Q: How can a small helical binder grip a surface where hydrophobic side chains lie among charged ones, covering the first kind without cutting the second off from water? The target is profilin from Lacertinae.

Target sequence: MNQTQSMLIDGLTRTKHVASAALIRIVDGNILATTPGFNIQSQALVFLQAFFKELLQVRRDGLYFKDRYYKCVRADDHSIYLKGKDNGVILAKTGTFIVVGTYAQGMYPSVCVEAVEKLADYFRAKGN

Starting minibinder: NPPKEDLEGLKALSEAMGKKYSPQNTLKHHKRLVDLYKESGVSEKPYKENLKEYKEFKKYIDSL

The two are predicted to dock like this:
């Protein structure tokens, strides 16, 4: 487990507007880092397929994740923003990783988006 | 308007990545999300809430 990756993922929650986060490696779908209690290993394929196989369908119809329906606010090659009733899921794809961040009721989605996108940009700058 | 300590979290995150924090980037993300809610047609309640947050945050940034 990469200590820097884990520190940066845990650092997202220090913004107070990221409830949970994870780092998915694209080549095999493995979770390389996650915030405590955020267990999405069985769900990583859903996010990979959203980006690589079903992007137009996600944009049109939204996405089911962990038995909840999320409407699509944004879906393109780099980012998918999903909105549930009182929560949301922010995905940012790099060449190597998908950075996942969630926000819950009372959190600002824009801060969650910025935190997730900053981390994705950091990985891109490192060649990932 | 995010509380000031929430902006300190974004600052700490930026510095951990070897970058300086830019409040203008935070404003860009607020504005972008407002536009995305409008374009996507997702529930008017989130759009109105995000528009309000954008305006409040902009006032805060402009006062710095």
């Amino acid at each position: 487990m990469n200590q820097t990756q884990s520190m940066l993922i845990d650092g997202l929650t220090r913004t107070k507007h990221v409830a949970s986060a994870a780092l998915i490696r694209i080549v095999d779908g493995n979770i390389l880092a996650t915030t405590p209690g955020f267990n999405i290993q069985s769900q990583a394929l859903v996010f990979l397929q959203a980006f690589f196989k079903e992007l137009l369908q996600v944009r049109r119809d939204g996405l089911y994740f962990k038995d909840r329906y999320y409407k699509c606010v944004r879906a393109d090659d780099h980012s998918i923003y999903l909105k549930g009733k009182d929560n949301g899921v922010i995905l940012a794809k790099t060449g190597t990783f998908i950075v996942v961040g969630t926000y819950a009721q009372g959190m600002y989605p824009s801060v969650c988006v910025e935190a997730v996108e900053k981390l994705a940009d950091y990985f891109r700058a490192k060649g990932n | 308007n995010p509380p000031k300590e929430d902006l300190e979290g974004l600052k700490a995150l930026s510095e951990a990545m070897g970058k300086k924090y830019s409040p203008q980037n935070t404003l860009k993300h607020h504005k972008r999300l407002v536009d995305l809610y409008k374009e996507s047609g997702v529930s008017e309640k989130p759009y109105k809430e995000n528009l309000k947050e954008y305006k409040e945050f902009k006032k805060y940034i402009d006062s710095l």

A: It has to match both shape and chemistry, and each round compares a variant with the running best on that task. All the structures and binding effects here are computed predictions, not laboratory measurements.

Q: What's M17T likely to do to binding?

A: Likely diminish it. In binder helix 1, Met17 lies against the target's Lys118, Leu119 and Tyr122. Threonine keeps only Tyr122 and seems too short to span the patch, although binder Leu13 picks up the lysine.

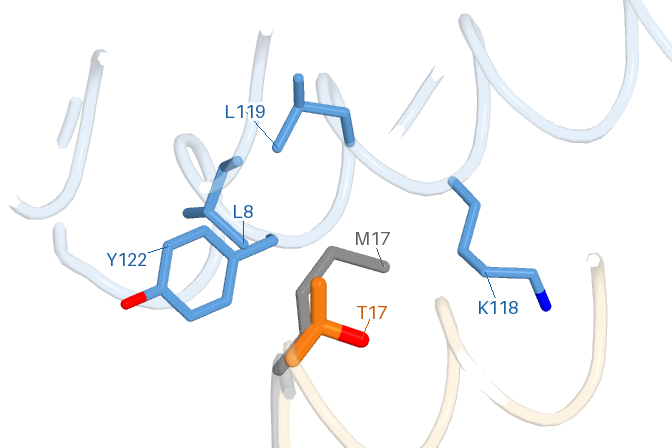
M17T beside target Lys118, Leu119 and Tyr122, with the old side chain gray, the new one orange and target residues blue. The close-ups each come from a single predicted structure, whose polar contacts are dashed; the text counts only contacts that most of the models share.

Q: How does D6F affect recognition of the target?

A: Predicted recognition is essentially the same. Asp6, in binder helix 1, touches target Lys16 and hydrogen-bonds to His17. Phenylalanine meets target His17, Tyr108 and Val111 without that bond, apparently an even trade. The starting design stays.

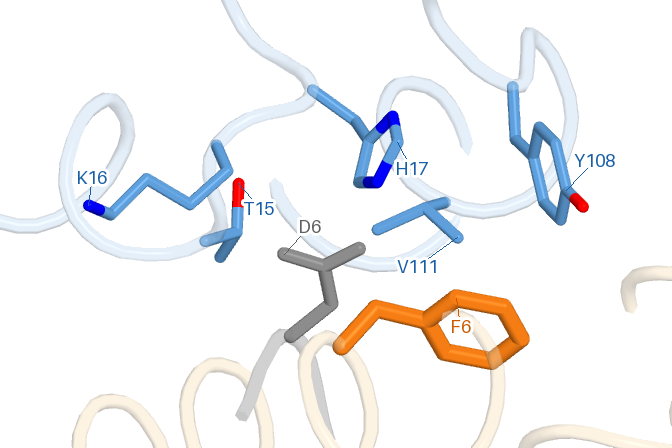
D6F with target Lys16, His17, Tyr108 and Val111.

Q: Suppose L13F were present. Would this be a poorer binder?

A: Yes, a far poorer one in the prediction. Leu13 in binder helix 1 nestles against target Leu12 and Ala115. With phenylalanine the binder cannot be placed reliably, perhaps because the ring is too bulky there.

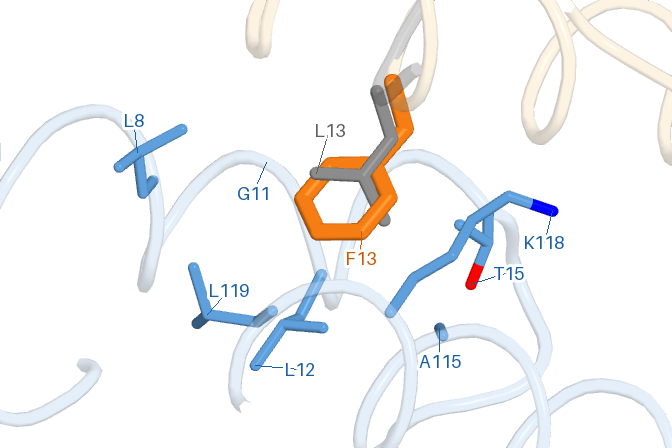
L13F with target Gly11, Leu12 and Ala115.

Q: Would you call P2E+E53D a stronger or weaker binder?

A: Much weaker, as modelled. Binder Pro2 in helix 1 and Glu53 in helix 3 both lean on target Tyr108. The variant has no dependable bound arrangement, and the two mutations' effects cannot be separated.

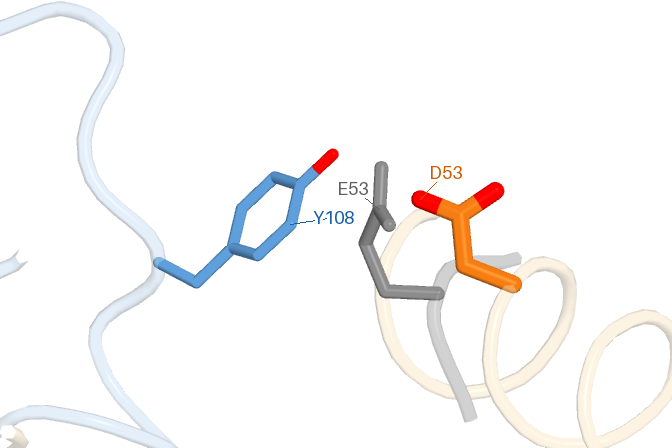
E53D near target Tyr108, with the variant laid onto the earlier design's pose.

Q: What's N50D likely to do?

A: Likely diminish binding sharply. Asn50 in binder helix 3 only grazes target Pro109, yet aspartate leaves the binder's placement uncertain. So slight a contact doesn't explain the loss, though the new charge may matter.

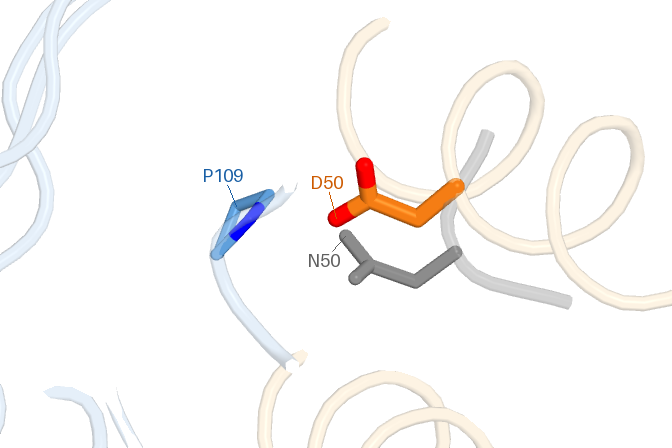
N50D beside target Pro109.

Q: Can you help me understand how P2V affects recognition?

A: It is predicted to suffer badly. Binder Pro2 rests on target Tyr108, whereas valine yields no trustworthy complex. Changing this position alone is enough to hurt this design, for reasons the contacts leave open.

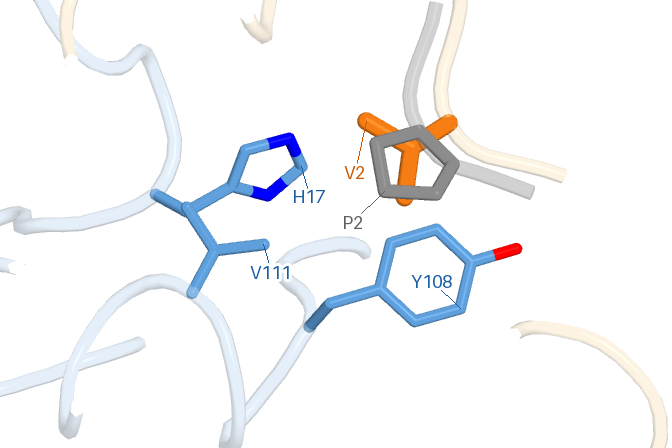
P2V with target His17, Tyr108 and Val111.

Q: With D6A, would the binder be poorer?

A: No, a far better one is predicted, and it becomes the running best. Binder residue 6 gives up target Lys16 and His17, hydrogen bond included, for Tyr108, while binder Phe57 gains target Val111. A small, uncharged side chain plausibly lets these hydrophobic surfaces settle together.

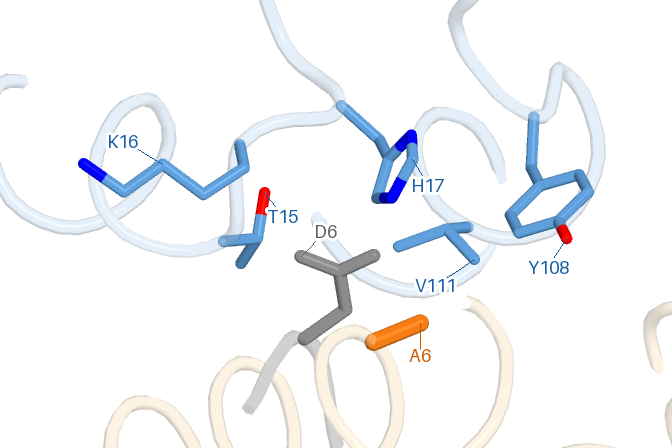
D6A with target Lys16, His17, Tyr108 and Val111.

Q: If A6H were made on that design, stronger or weaker?

A: Much weaker, by prediction. Histidine keeps target Tyr108 and hydrogen-bonds to His17, but binder Pro2 loses target Tyr108 and binder Phe57 loses target Val111. The bond seems not to repay the disturbance to neighbouring contacts.

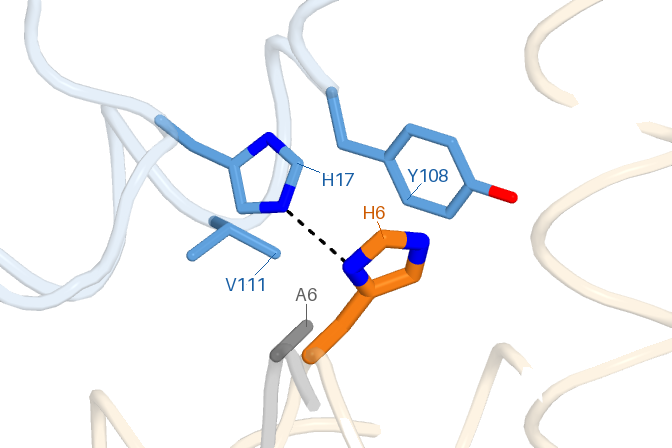
A6H with target His17, Tyr108 and Val111.

Q: What should I expect from L33Q?

A: Likely diminished binding. Leu33 in binder helix 2 covers target Pro109, Ser110 and Val113, while glutamine merely brushes Tyr81 and Val113. Binder Tyr37 and Val42 also lose hydrogen bonds to the target. A polar amide probably suits this largely nonpolar patch poorly.

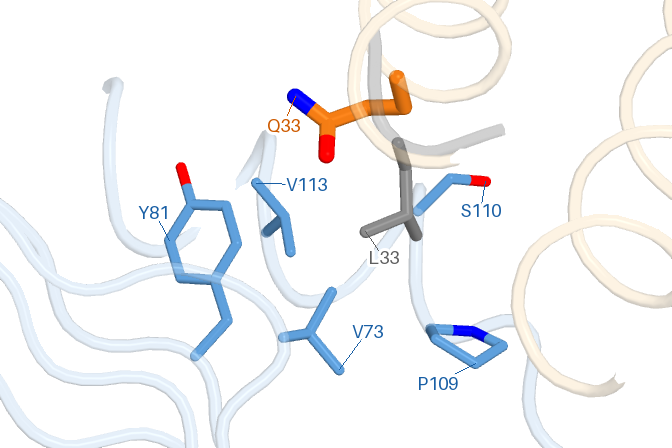
L33Q with target Tyr81, Pro109, Ser110 and Val113.

Q: What happens to recognition with P46Y?

A: It looks essentially unchanged in the prediction, so proline stays. Both residues, in binder helix 3, contact target Lys83. Tyrosine adds a hydrogen bond to the backbone of target Lys85, with no evident benefit.

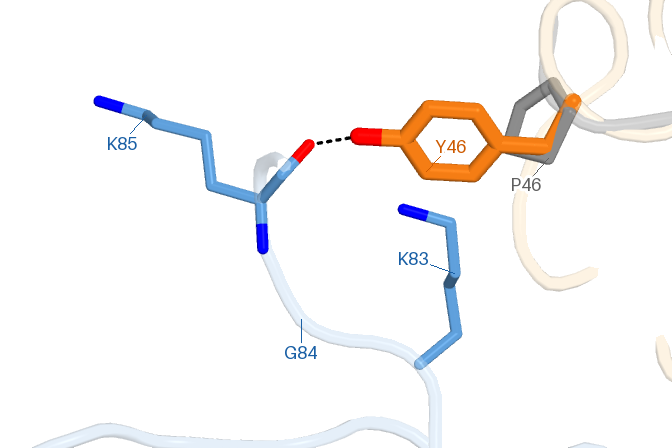
P46Y with target Lys83, Gly84 and Lys85.

Q: Suppose P3A+L10E were present. A poorer binder?

A: Yes, predicted to be far poorer, with no reliable placement. In binder helix 1, Pro3 hardly reaches target Tyr108, while Leu10 sits against Val111, Glu114 and Ala115. Putting a carboxylate beside target Glu114 is a plausible cause, but neither mutation is isolated.

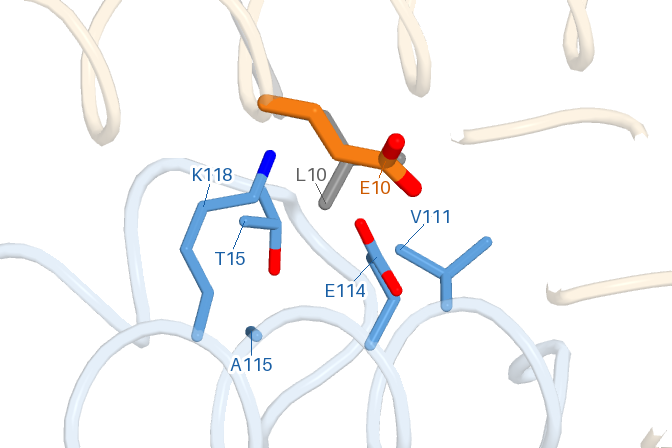
L10E with target Val111, Glu114 and Ala115.

Q: Is A6V+L33S stronger or weaker?

A: Much weaker, as computed. Binder residue 6 shifts from target Tyr108 to His17 and Val111, and binder Ser33 retains only target Ser110, losing Pro109 and Val113. Added bulk at one position and lost hydrophobic surface at the other could both contribute.

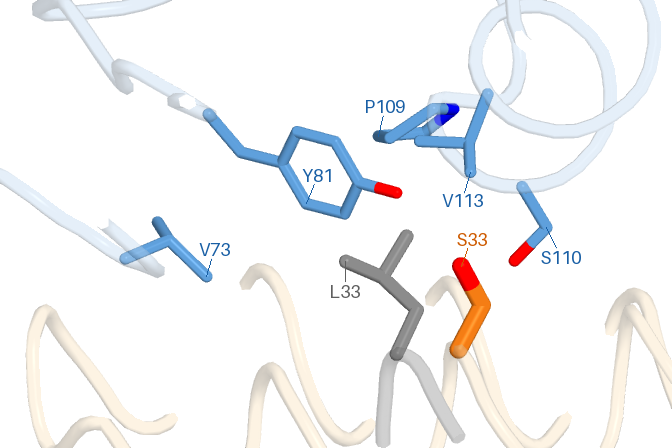
L33S with target Pro109, Ser110 and Val113.

Q: What's L13A+F57I likely to do to binding?

A: Likely diminish it. Binder residue 13 exchanges target Leu12 and Ala115 for Gly11. In binder helix 3, residue 57 keeps target Tyr108 but loses Val111. Either smaller side chain may leave the interface underfilled.

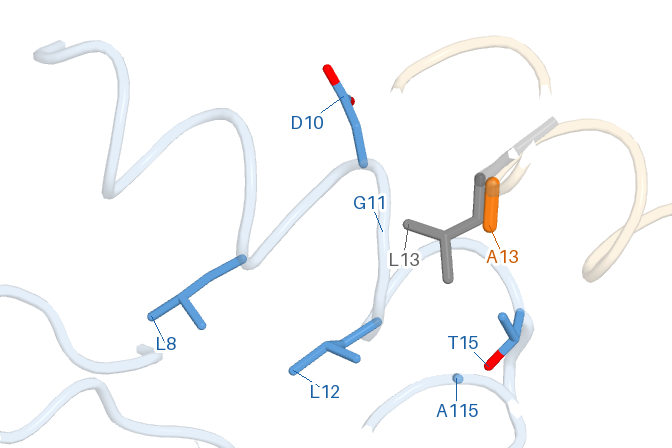
L13A with target Gly11, Leu12 and Ala115.

Q: How well does L36A+F57L recognise the target?

A: Predicted recognition suffers greatly. Leu36 in binder helix 2 lies along target Arg74 and Tyr81, whereas alanine only skims Val73 and Arg74. Binder Leu57 holds target Tyr108 but not Val111. Thinner packing in either place could be responsible.

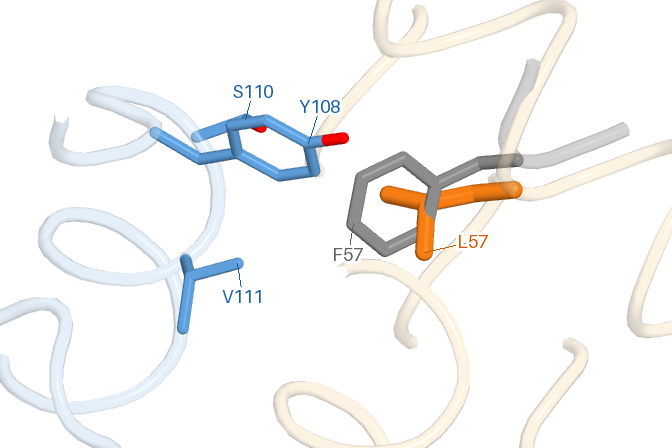
F57L with target Tyr108, Ser110 and Val111.

Q: Would L13V+N50T make a poorer binder?

A: No, it is expected to be about as good, and the running best stands. Binder Val13 keeps target Leu12 while losing Ala115, and binder Thr50 drops the faint contact with target Pro109. Together these modest changes appear tolerable.

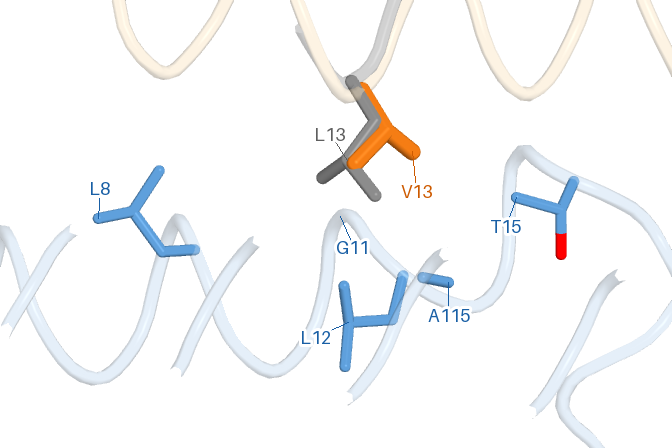
L13V with target Gly11, Leu12 and Ala115.

Q: If M17T+H29R were made, stronger or weaker?

A: Weaker, the prediction says. Binder Thr17 again loses target Lys118 and Leu119. In binder helix 2, Arg29 keeps histidine's contact with target Glu114 and adds a salt bridge to Asp121. That evidently fails to offset M17T, which is unfavourable alone in the starting design.

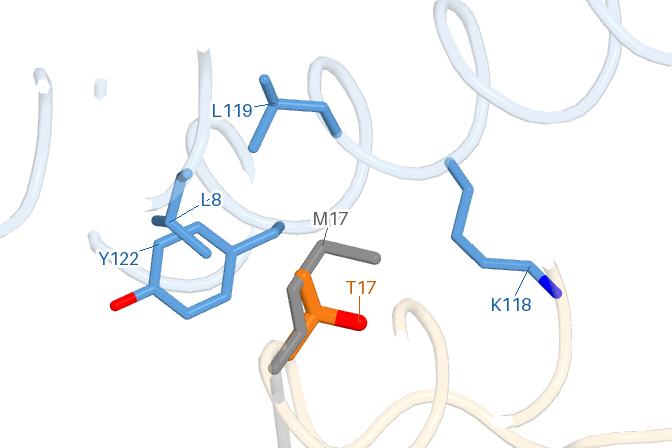
M17T with target Lys118, Leu119 and Tyr122.

Q: What's the likely effect of P3L+A6Y?

A: Likely a steep loss of binding. Binder Leu3 engages target Tyr108 more fully, and binder Tyr6 adds target His17 and Val111. However, binder Pro2 and Phe57 both leave target Tyr108, suggesting that the extra bulk displaces existing contacts.

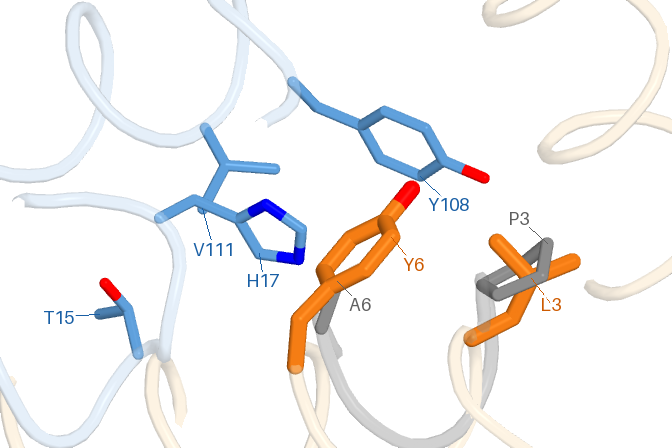
P3L+A6Y with target His17, Tyr108 and Val111.

Q: I wonder how M17F+T26F affects recognition.

A: Predicted recognition improves, making this the running best. Binder Phe17 keeps target Lys118, Leu119 and Tyr122 and adds Leu8. In binder helix 2, Phe26 gives up threonine's hydrogen bond to target Glu114 but spreads across Ser110, Val111 and Glu114, and binder His29 now hydrogen-bonds to that glutamate. Broader hydrophobic coverage may outweigh contacts lost by binder Leu10 and Val42, though neither ring can be credited alone.

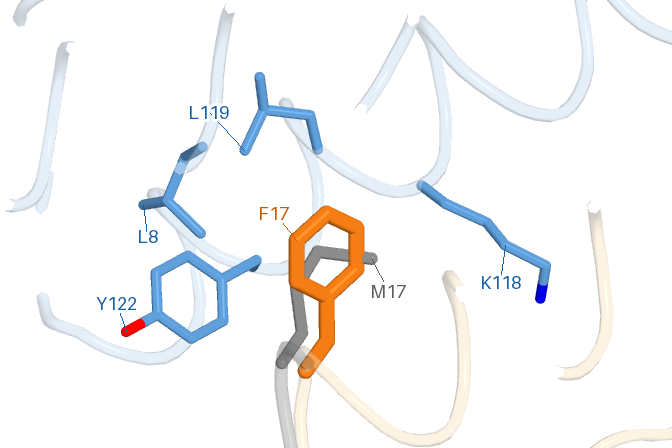
M17F with target Leu8, Lys118, Leu119 and Tyr122.

Q: Suppose P2T+S43A were added. Poorer?

A: No, about as good in the prediction, and the pair is not kept. Binder Thr2 loosens proline's contact with target Tyr108, and loop residue 43 loses a marginal touch on target Lys71. Binder Asn1 may compensate, reaching target His17 and forming a backbone hydrogen bond with Tyr108.

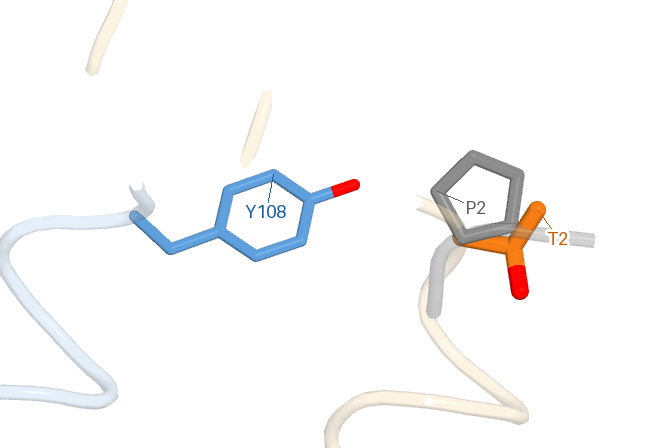
P2T beside target Tyr108.

Q: Which design is best overall?

A: The one carrying D6A+M17F+T26F, predicted to bind far better than the start, with a confidently modelled interface.

Its sequence: NPPKEALEGLKALSEAFGKKYSPQNFLKHHKRLVDLYKESGVSEKPYKENLKEYKEFKKYIDSL

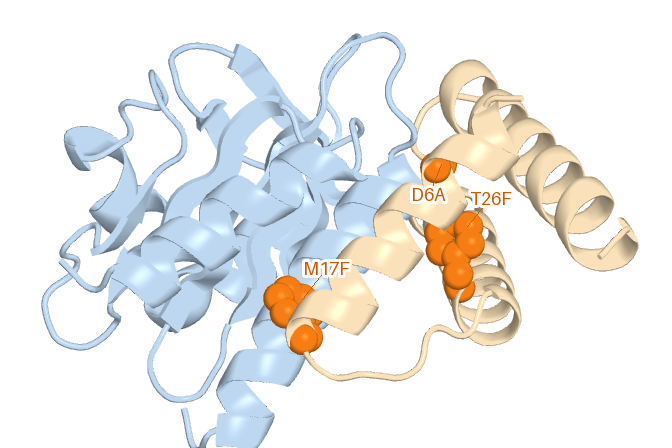
The whole final complex, with the target pale blue, the binder pale orange and side chains that differ from the start as orange spheres.

Q: So what does this target want from a binder?

A: The predictions favour hydrophobic side chains sized to each patch. In binder helix 1, that means small Ala6 against target Tyr108, medium aliphatic residues at 10 and 13, and a large nonpolar residue at 17 reaching target Leu119. In binder helix 2, they favour Leu33 and Leu36, with Phe26 over target Val111, and in helix 3, Phe57 beside target Tyr108. The evidence for binder positions 10, 26, 36 and 57 comes only from paired mutations. Around this core, binder Ser14, His29, His30 and Tyr37 supply hydrogen bonds.

They disfavour bulk or charge at binder position 6, phenylalanine at 13, polar replacements at 10, 17 and 33, and aspartate at 50. Binder Pro2 is safest kept, although threonine is tolerated in one combination. An added hydrogen bond or salt bridge is not expected to make up for lost packing.